Student: The target is a FAD synthase middle domain-containing protein from Gammaproteobacteria, possibly a single domain of it.

Target sequence: MAGIPLVMQAMLSTNEFRGGAIVHSRSVTAHLGESEIADDLTSIQETYSQIDIGSYPFYRNDIYGTSLVLRSADESALDAALEELCAVITQRGQTPLDIERD

Starting nanobody, numbered sequentially: QVQLQESGGGLVQAGGSLRLSCAASERIRSIKAMGWFRQAPGREREFLAQINWKDGSTYYAESVKDRTTISRDNAKNTVYLEMNNLNADDTGIYFCAASISKAGDDEKKYVYWGQGTQVTVSS

Predicted complex (target, then binder):
């Protein structure tokens, strides 16, 4: 029983300083189980080692899904990783939802 | 955004060979594997071959492995498919595809797709 997108969105609206750099964020939601995209998330994390990826499964209104949050000081890497996540979601027959950028 | 473009299709005589190329529009940093698929008229798209982008290891569908070679040129962001001893069953649209994860023959893992190139084998 997930259902913490509100808390996660509040965290996304706040810029953070880590080691003197501003930490930015990107997020997207998909009606896919976390296990369905686990391999792709791992690959994205390996490709973009400067990004922290949070994966938050949820179940609401009889719909399973996952909210994904990417954080880094490197905005170009965030945009590239977000694009790749959206491609994964689309290839699995789902629509990337609630795309947000700080 | 990654875009893939196939070339080298067309009319080929039975018993002949094909050599297809697939070029990426931009340098691909996240690609882990590239592969080839084909779709014959009225049939499901089928896996032919995959090459690991980093180490060059290959994986082939059993039905074509004895006459098919996949190769790559990383400097040109290009993957190639060579297939020999063609017959009428090889007629179809040939697609290049790319994955950001380990994919093998799992079509769902290929997130970037070319438009396809027609190969027609005449008798």
């Amino acid at each position: 029983m997930a259902g913490i997108p509100l808390v996660m969105q509040a965290m996304l609206s706040t810029n953070e300083f880590r080691g003197g750099a501003i930490v930015h964020s990107r997020s997207v939601t998909a009606h896919l189980g976390e296990s369905e995209i686990a391999d792709d998330l791992t690959s994205i994390q390996e490709t973009y080692s400067q990004i922290d990826i949070g994966s938050y499964p949820f179940y609401r209104n009889d719909i399973y899904g996952t909210s994904l949050v990417l954080r880094s000081a490197d905005e170009s890497a965030l945009d590239a990783a977000l694009e790749e996540l959206c491609a994964v979601i689309t290839q699995r027959g789902q629509t990337p939802l609630d795309i947000e950028r700080d | 955004q990654v875009q893939l473009q196939e070339s080298g299709g067309g009319l080929v005589q039975a018993g002949g060979s094909l050599r297809l190329s697939c070029a990426a529009s931009e340098r691909i940093r996240s690609i882990k594997a590239m592969g080839w698929f084909r779709q014959a008229p009225g049939r499901e798209r089928e896996f032919l071959a995959q090459i690991n982008w980093k180490d060059g290891s290959t994986y082939y569908a059993e039905s074509v492995k004895d006459r098919t070679t996949i190769s790559r040129d990383n400097a040109k962001n290009t993957v190639y498919l060579e297939m020999n001893n063609l017959n009428a069953d090889d007629t179809g649209i040939y697609f290049c595809a790319a994955s950001i994860s380990k994919a093998g023959d799992d079509e769902k893992k290929y997130v970037y797709w070319g438009q396809g190139t027609q190969v027609t084998v005449s008798s």

Tutor: Every structure and effect on binding here is a model's prediction, with nothing measured.

Student: Do Ile100 to Tyr, Ser101 to Glu and Val111 to Arg, all in the nanobody's CDR3, together improve, impair or maintain binding?

Tutor: They likely impair it, leaving no reliable pose. Ile100 packs against target Ile44 and Val88, Val111 against target Ala87, Val88 and Gln91, and Ser101 hydrogen-bonds to target Asp40. Larger residues may crowd this largely greasy patch, and Glu could repel Asp40, but the effects can't be separated. The starting design remains the baseline.

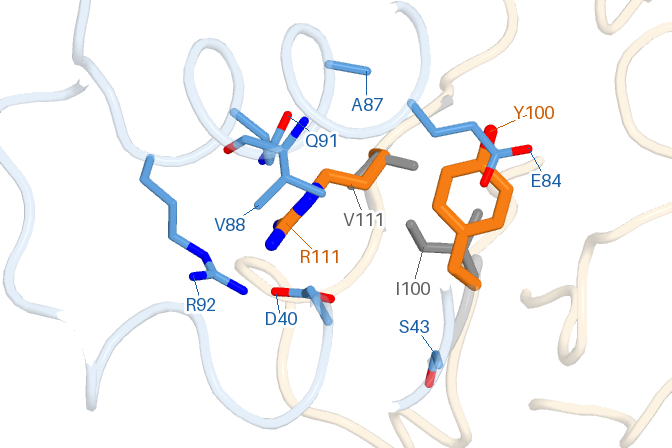
Ile100 to Tyr and Val111 to Arg overlaid on the baseline pose near target Asp40, Val88 and Gln91, with old side chains gray, new ones orange and target residues blue. Only one of the repeated predictions is pictured each time, with dashes for its possible hydrogen bonds; the text counts only contacts that most of the models share.

Student: Up, down or flat for Lys32 to Arg, Tyr110 to Glu and Tyr112 to Asp?

Tutor: Down, the model says, with no trustworthy placement. Lys32 in CDR1 forms a salt bridge with target Glu46, which Arg could in principle keep. In CDR3, Tyr110 grazes target Gln91 and Tyr112 rests on target Ala87. Trading both rings for acids may suit this acidic surface poorly.

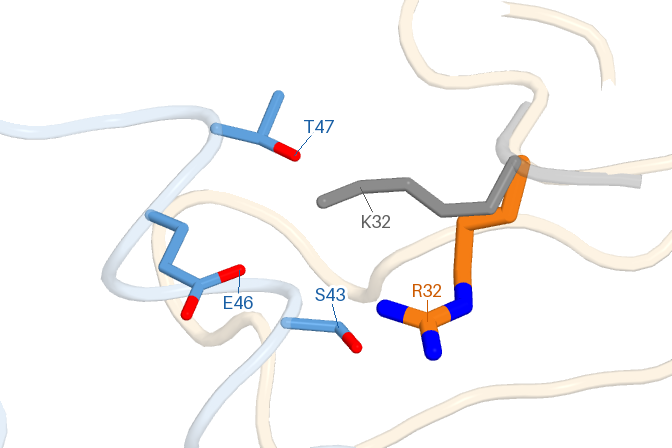
Lys32 to Arg overlaid on the baseline pose, with target Ser43, Glu46 and Thr47.

Student: Can I order Arg29 to Lys, Tyr110 to Phe and Tyr112 to Phe without losing binding?

Tutor: Yes, predicted binding improves, and this becomes the baseline. In CDR1, Arg29 only brushed target Thr47, whereas Lys29 packs against target Tyr48 and makes a backbone hydrogen bond to Glu84. Phe112 lies against target Glu84 as well as Ala87, while Phe110 still just skims Gln91. Elsewhere, binder Gln3 and Arg27 gain a hydrogen bond and a salt bridge, respectively, to target Glu83, and binder Ser30 gains a hydrogen bond to target Thr47. This step alone can't apportion the credit.

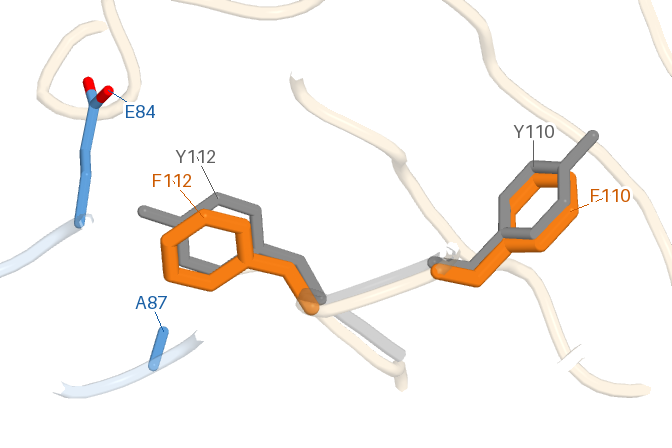
Tyr112 to Phe and Tyr110 to Phe, with target Glu84 and Ala87.

Student: What would you estimate for Ser30 to Tyr, Ile100 to Arg and Lys108 to Glu?

Tutor: They likely impair binding severely, and no dependable pose emerges. Ser30 hydrogen-bonds to target Thr47 and Glu84, where Tyr may be too big. Arg100 would bring a charge to target Ile44 and Val88. Lys108 in CDR3 only brushes target Gln91 and Arg92. Any of the three could contribute.

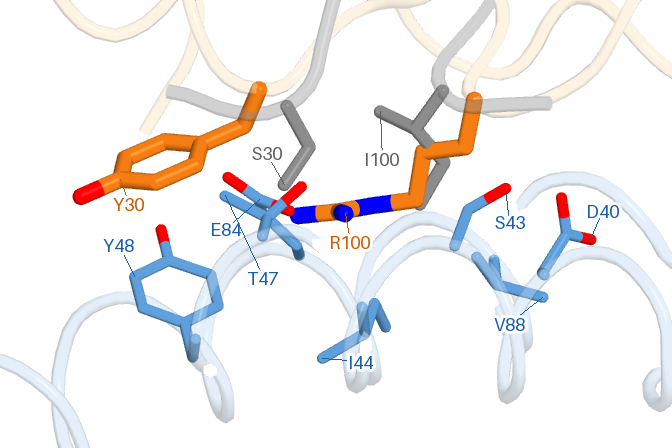
Ile100 to Arg and Ser30 to Tyr overlaid on the baseline pose, with target Ile44, Thr47, Glu84 and Val88.

Student: Which way does binding go with Ile100 to Leu, Lys109 to Arg and Phe110 to Leu?

Tutor: Down in the prediction, with the pose uncertain. Leu100 stays hydrophobic but changes the shape presented to target Ile44 and Val88. Lys109 pairs with target Asp39 close to target Arg92, so Arg might worsen that repulsion. Position 110 also loses its ring. Even conservative substitutions can add up to a cost.

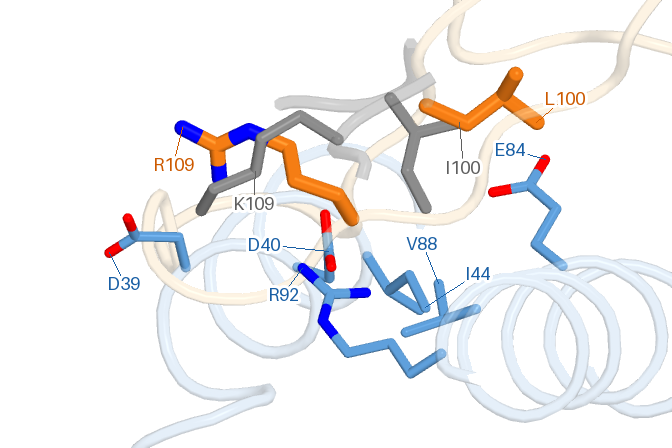
Lys109 to Arg and Ile100 to Leu overlaid on the baseline pose, with target Asp39, Ile44, Val88 and Arg92.

Student: Is Phe110 to Ser safe to order?

Tutor: No, computed binding falls sharply and the pose becomes unreliable. Slight contact with target Gln91 doesn't explain that. The ring may instead support the shape of CDR3.

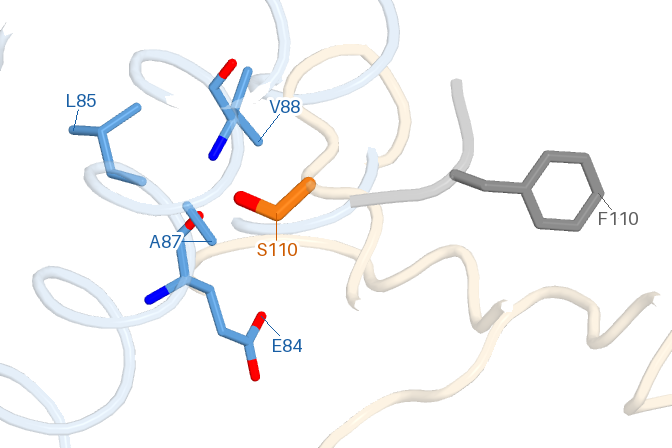
Phe110 to Ser overlaid on the baseline pose, with target Glu84, Ala87 and Val88.

Student: Does Phe112 to Tyr improve, impair or maintain binding?

Tutor: It likely impairs it. Tyr keeps the packing on target Ala87 but loses that on Glu84. Backbone hydrogen bonds from binder Ser30 to target Glu84 and binder Glu107 to target Gln91 also disappear. The added hydroxyl seems to disturb the fit, suggesting that Phe112 contributed to the earlier gain. It stays.

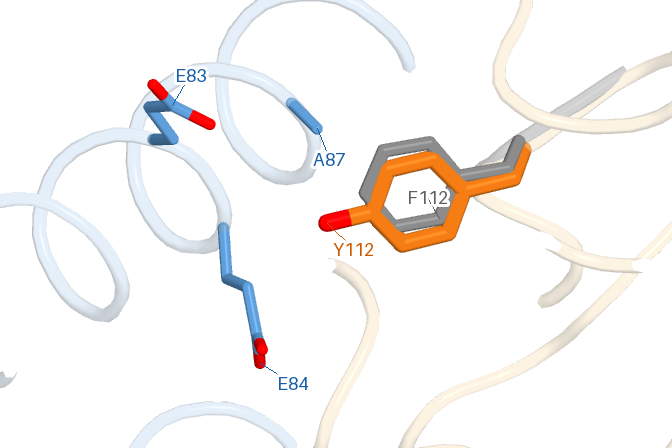
Phe112 to Tyr, with target Glu83, Glu84 and Ala87.

Student: Up, down or flat for Glu107 to Gln, Lys109 to Ile and Phe110 to Leu?

Tutor: Far down, by prediction, with no convincing pose. Glu107 has a backbone hydrogen bond with target Gln91, which Gln could plausibly preserve. Ile109 can't form the salt bridge to target Asp39, however, and Leu110 again removes the ring. Both are suspects.

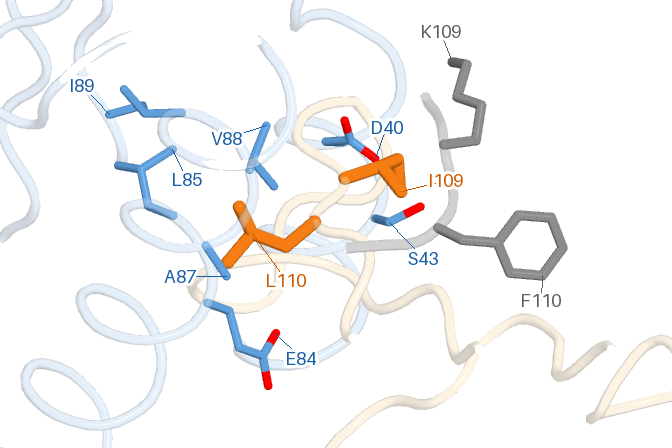
Lys109 to Ile and Phe110 to Leu overlaid on the baseline pose, with target Asp40, Ser43 and Val88.

Student: Could I order Arg27 to Tyr, Lys32 to Gln and Lys109 to Glu without worry?

Tutor: No, expect a large drop and an unresolved pose. The original residues form salt bridges with target Glu83, Glu46 and Asp39, respectively. The substitutions remove those positive charges and put an acid by Asp39, though which matters most is unclear.

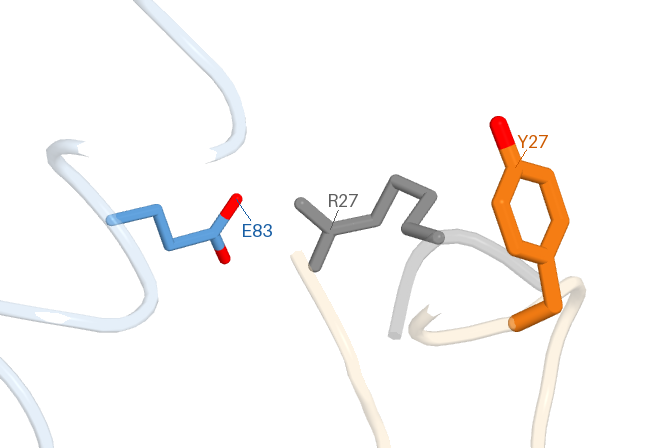
Arg27 to Tyr overlaid on the baseline pose, with target Glu83.

Student: What is your estimate for Ser101 to Met?

Tutor: It likely impairs binding greatly, and the model can't settle on a pose. Ser101 nestles against target Asp39 and Asp40, hydrogen-bonding to Asp40. Met is longer and has no hydroxyl to offer that acid.

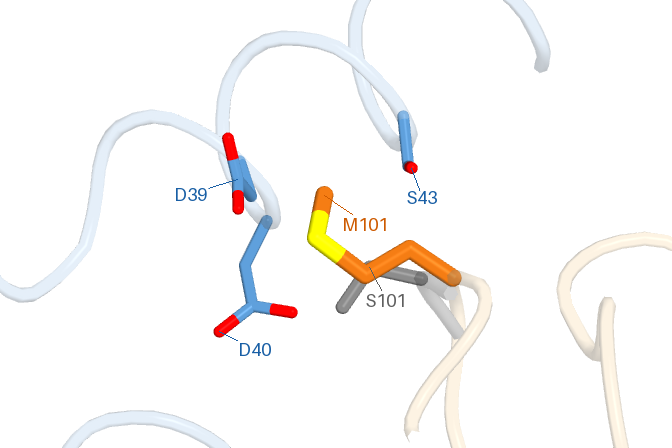
Ser101 to Met overlaid on the baseline pose, with target Asp39, Asp40 and Ser43.

Student: And Ser101 to His: up, down or flat?

Tutor: Predicted down, less steeply than Met, and again without a secure pose. His can donate a hydrogen bond, yet doesn't stand in for Ser beside target Asp40. Small size probably matters along with polarity.

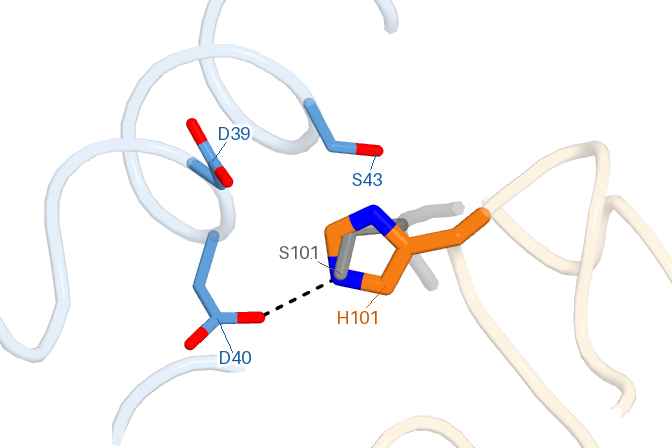
Ser101 to His, with target Asp39, Asp40 and Ser43.

Student: Can I safely order Ser30 to Val, Lys108 to Gln and Lys109 to Trp?

Tutor: No, modelled binding drops heavily, with no credible placement. Val30 lacks a hydroxyl for target Thr47 and Glu84, and Trp109 lacks a charge for target Asp39. Lys108 has little contact to lose, but its share is unknown.

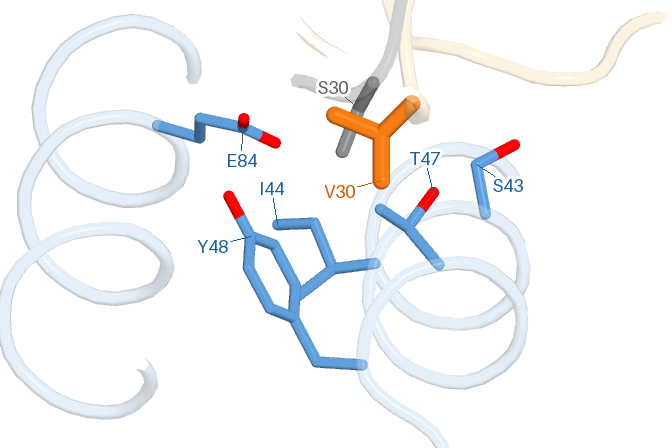
Ser30 to Val overlaid on the baseline pose, with target Thr47, Tyr48 and Glu84.

Student: Would Phe112 to Lys improve, impair or maintain binding?

Tutor: It likely impairs it badly, leaving the pose in doubt. Despite target Glu83 and Glu84 nearby, a positive charge doesn't make up for the ring on Glu84 and Ala87. Together with the Tyr result, this suggests a preference for a flat, nonpolar side chain.

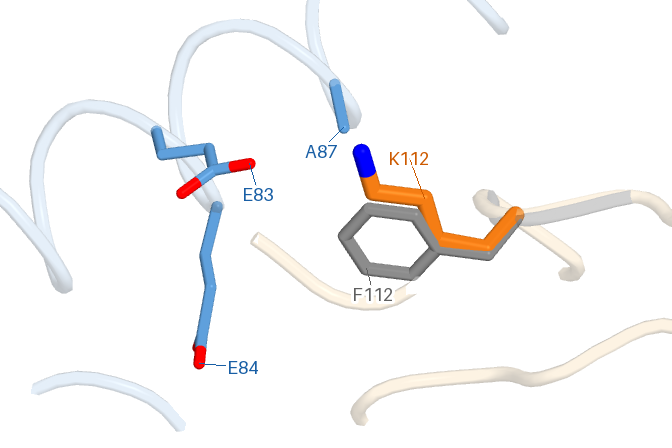
Phe112 to Lys overlaid on the baseline pose, with target Glu83, Glu84 and Ala87.

Student: Which direction for Ser30 to Ile?

Tutor: Sharply down in the model, with no firm pose. This isolates position 30. Ile adds branched bulk and can't make Ser's side-chain hydrogen bonds to target Thr47 and Glu84.

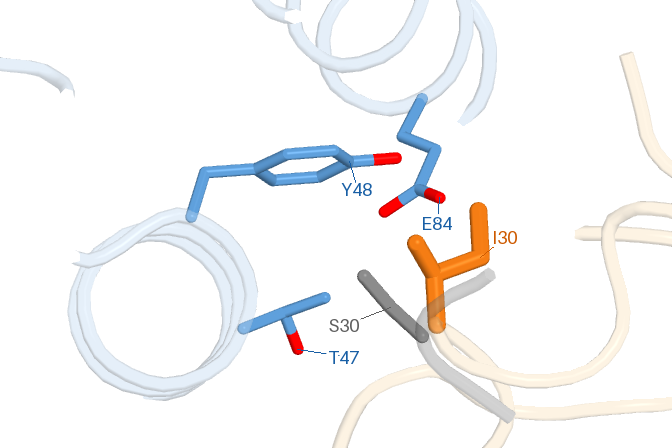
Ser30 to Ile overlaid on the baseline pose, with target Thr47, Tyr48 and Glu84.

Student: Could I order Ser30 to Leu and keep binding?

Tutor: No, a large loss is predicted, and the placement is unreliable. Branching farther from the backbone doesn't help. The spot by target Thr47 and Glu84 appears to need something small that hydrogen-bonds.

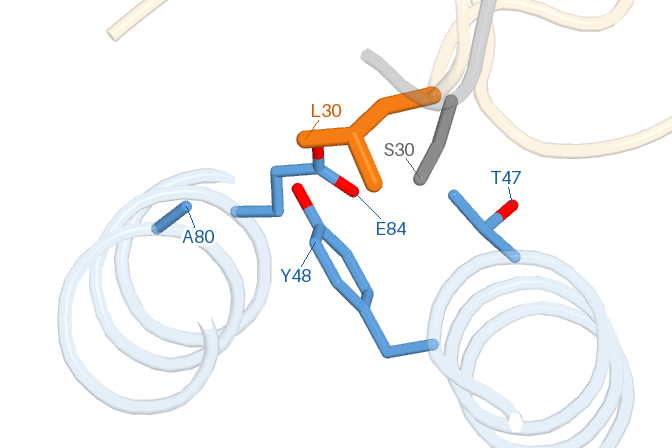
Ser30 to Leu overlaid on the baseline pose, with target Thr47, Tyr48 and Glu84.

Student: How would you estimate Lys29 to Phe?

Tutor: It likely impairs binding strongly, with no dependable pose. Lys29 packs against target Tyr48 and makes a backbone hydrogen bond to Glu84. A rigid ring may fit worse than that slender chain, and it gives up a positive charge near an acid.

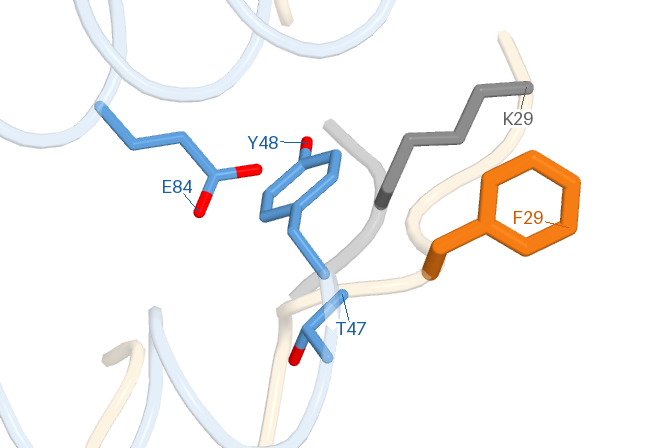
Lys29 to Phe overlaid on the baseline pose, with target Thr47, Tyr48 and Glu84.

Student: Up, down or flat for Ile31 to Leu?

Tutor: Up, by a large predicted margin, so it becomes the baseline. Neither side chain at this CDR1 position keeps steady contact with the target. Binder Val2 gains a backbone hydrogen bond to target Glu83, and Lys29 adds packing on target Thr47. Meanwhile, binder Gln3 and Arg27 lose their bonds to Glu83, binder Glu26 comes near that like charge, and Lys32 loses its salt bridge to target Glu46. These mixed changes don't explain the gain; Leu may reshape the loop from within.

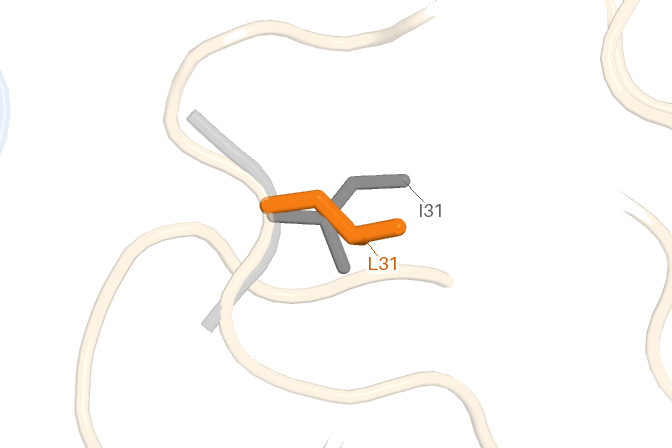
Ile31 to Leu, with no target residue close enough to draw.

Student: Which design is best overall?

Tutor: The one carrying Arg29 to Lys, Ile31 to Leu, Tyr110 to Phe and Tyr112 to Phe. Its predicted binding is far better than the start's, and its interface is modelled confidently.

Final sequence: QVQLQESGGGLVQAGGSLRLSCAASERIKSLKAMGWFRQAPGREREFLAQINWKDGSTYYAESVKDRTTISRDNAKNTVYLEMNNLNADDTGIYFCAASISKAGDDEKKFVFWGQGTQVTVSS

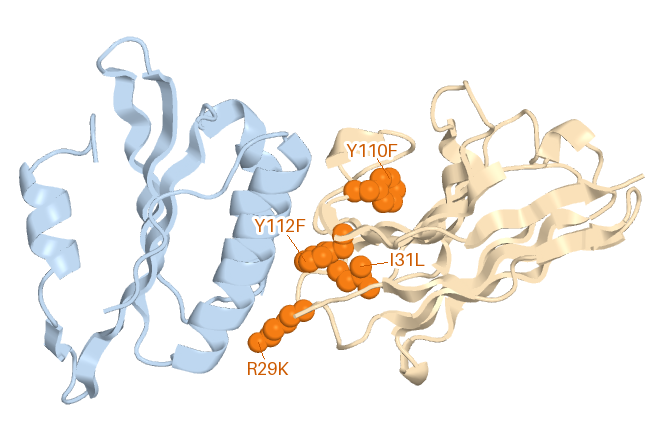
The final complex, with the target pale blue, the binder pale orange and side chains that differ from the start as orange spheres.

Student: So what does this target want from a binder?

Tutor: The predictions favor nonpolar packing on its helices: binder Ile100 on target Ile44 and Val88, Val111 on Ala87 and Val88, and Phe112 on Glu84 and Ala87. They favor small hydroxyl side chains at binder positions 30, for target Thr47 and Glu84, and 101, for target Asp40. Binder Lys29 suits target Thr47 and Tyr48, and Lys109 pairs with target Asp39, although positions 100, 109 and 111 change only in combinations. Leu31 and a ring at 110 seem to help indirectly, while the salt bridges from binder Arg27 and Lys32 appear dispensable.

Avoid bulk at binder positions 30 and 101, Phe at 29, Ser at 110, and a hydroxyl or charge at 112.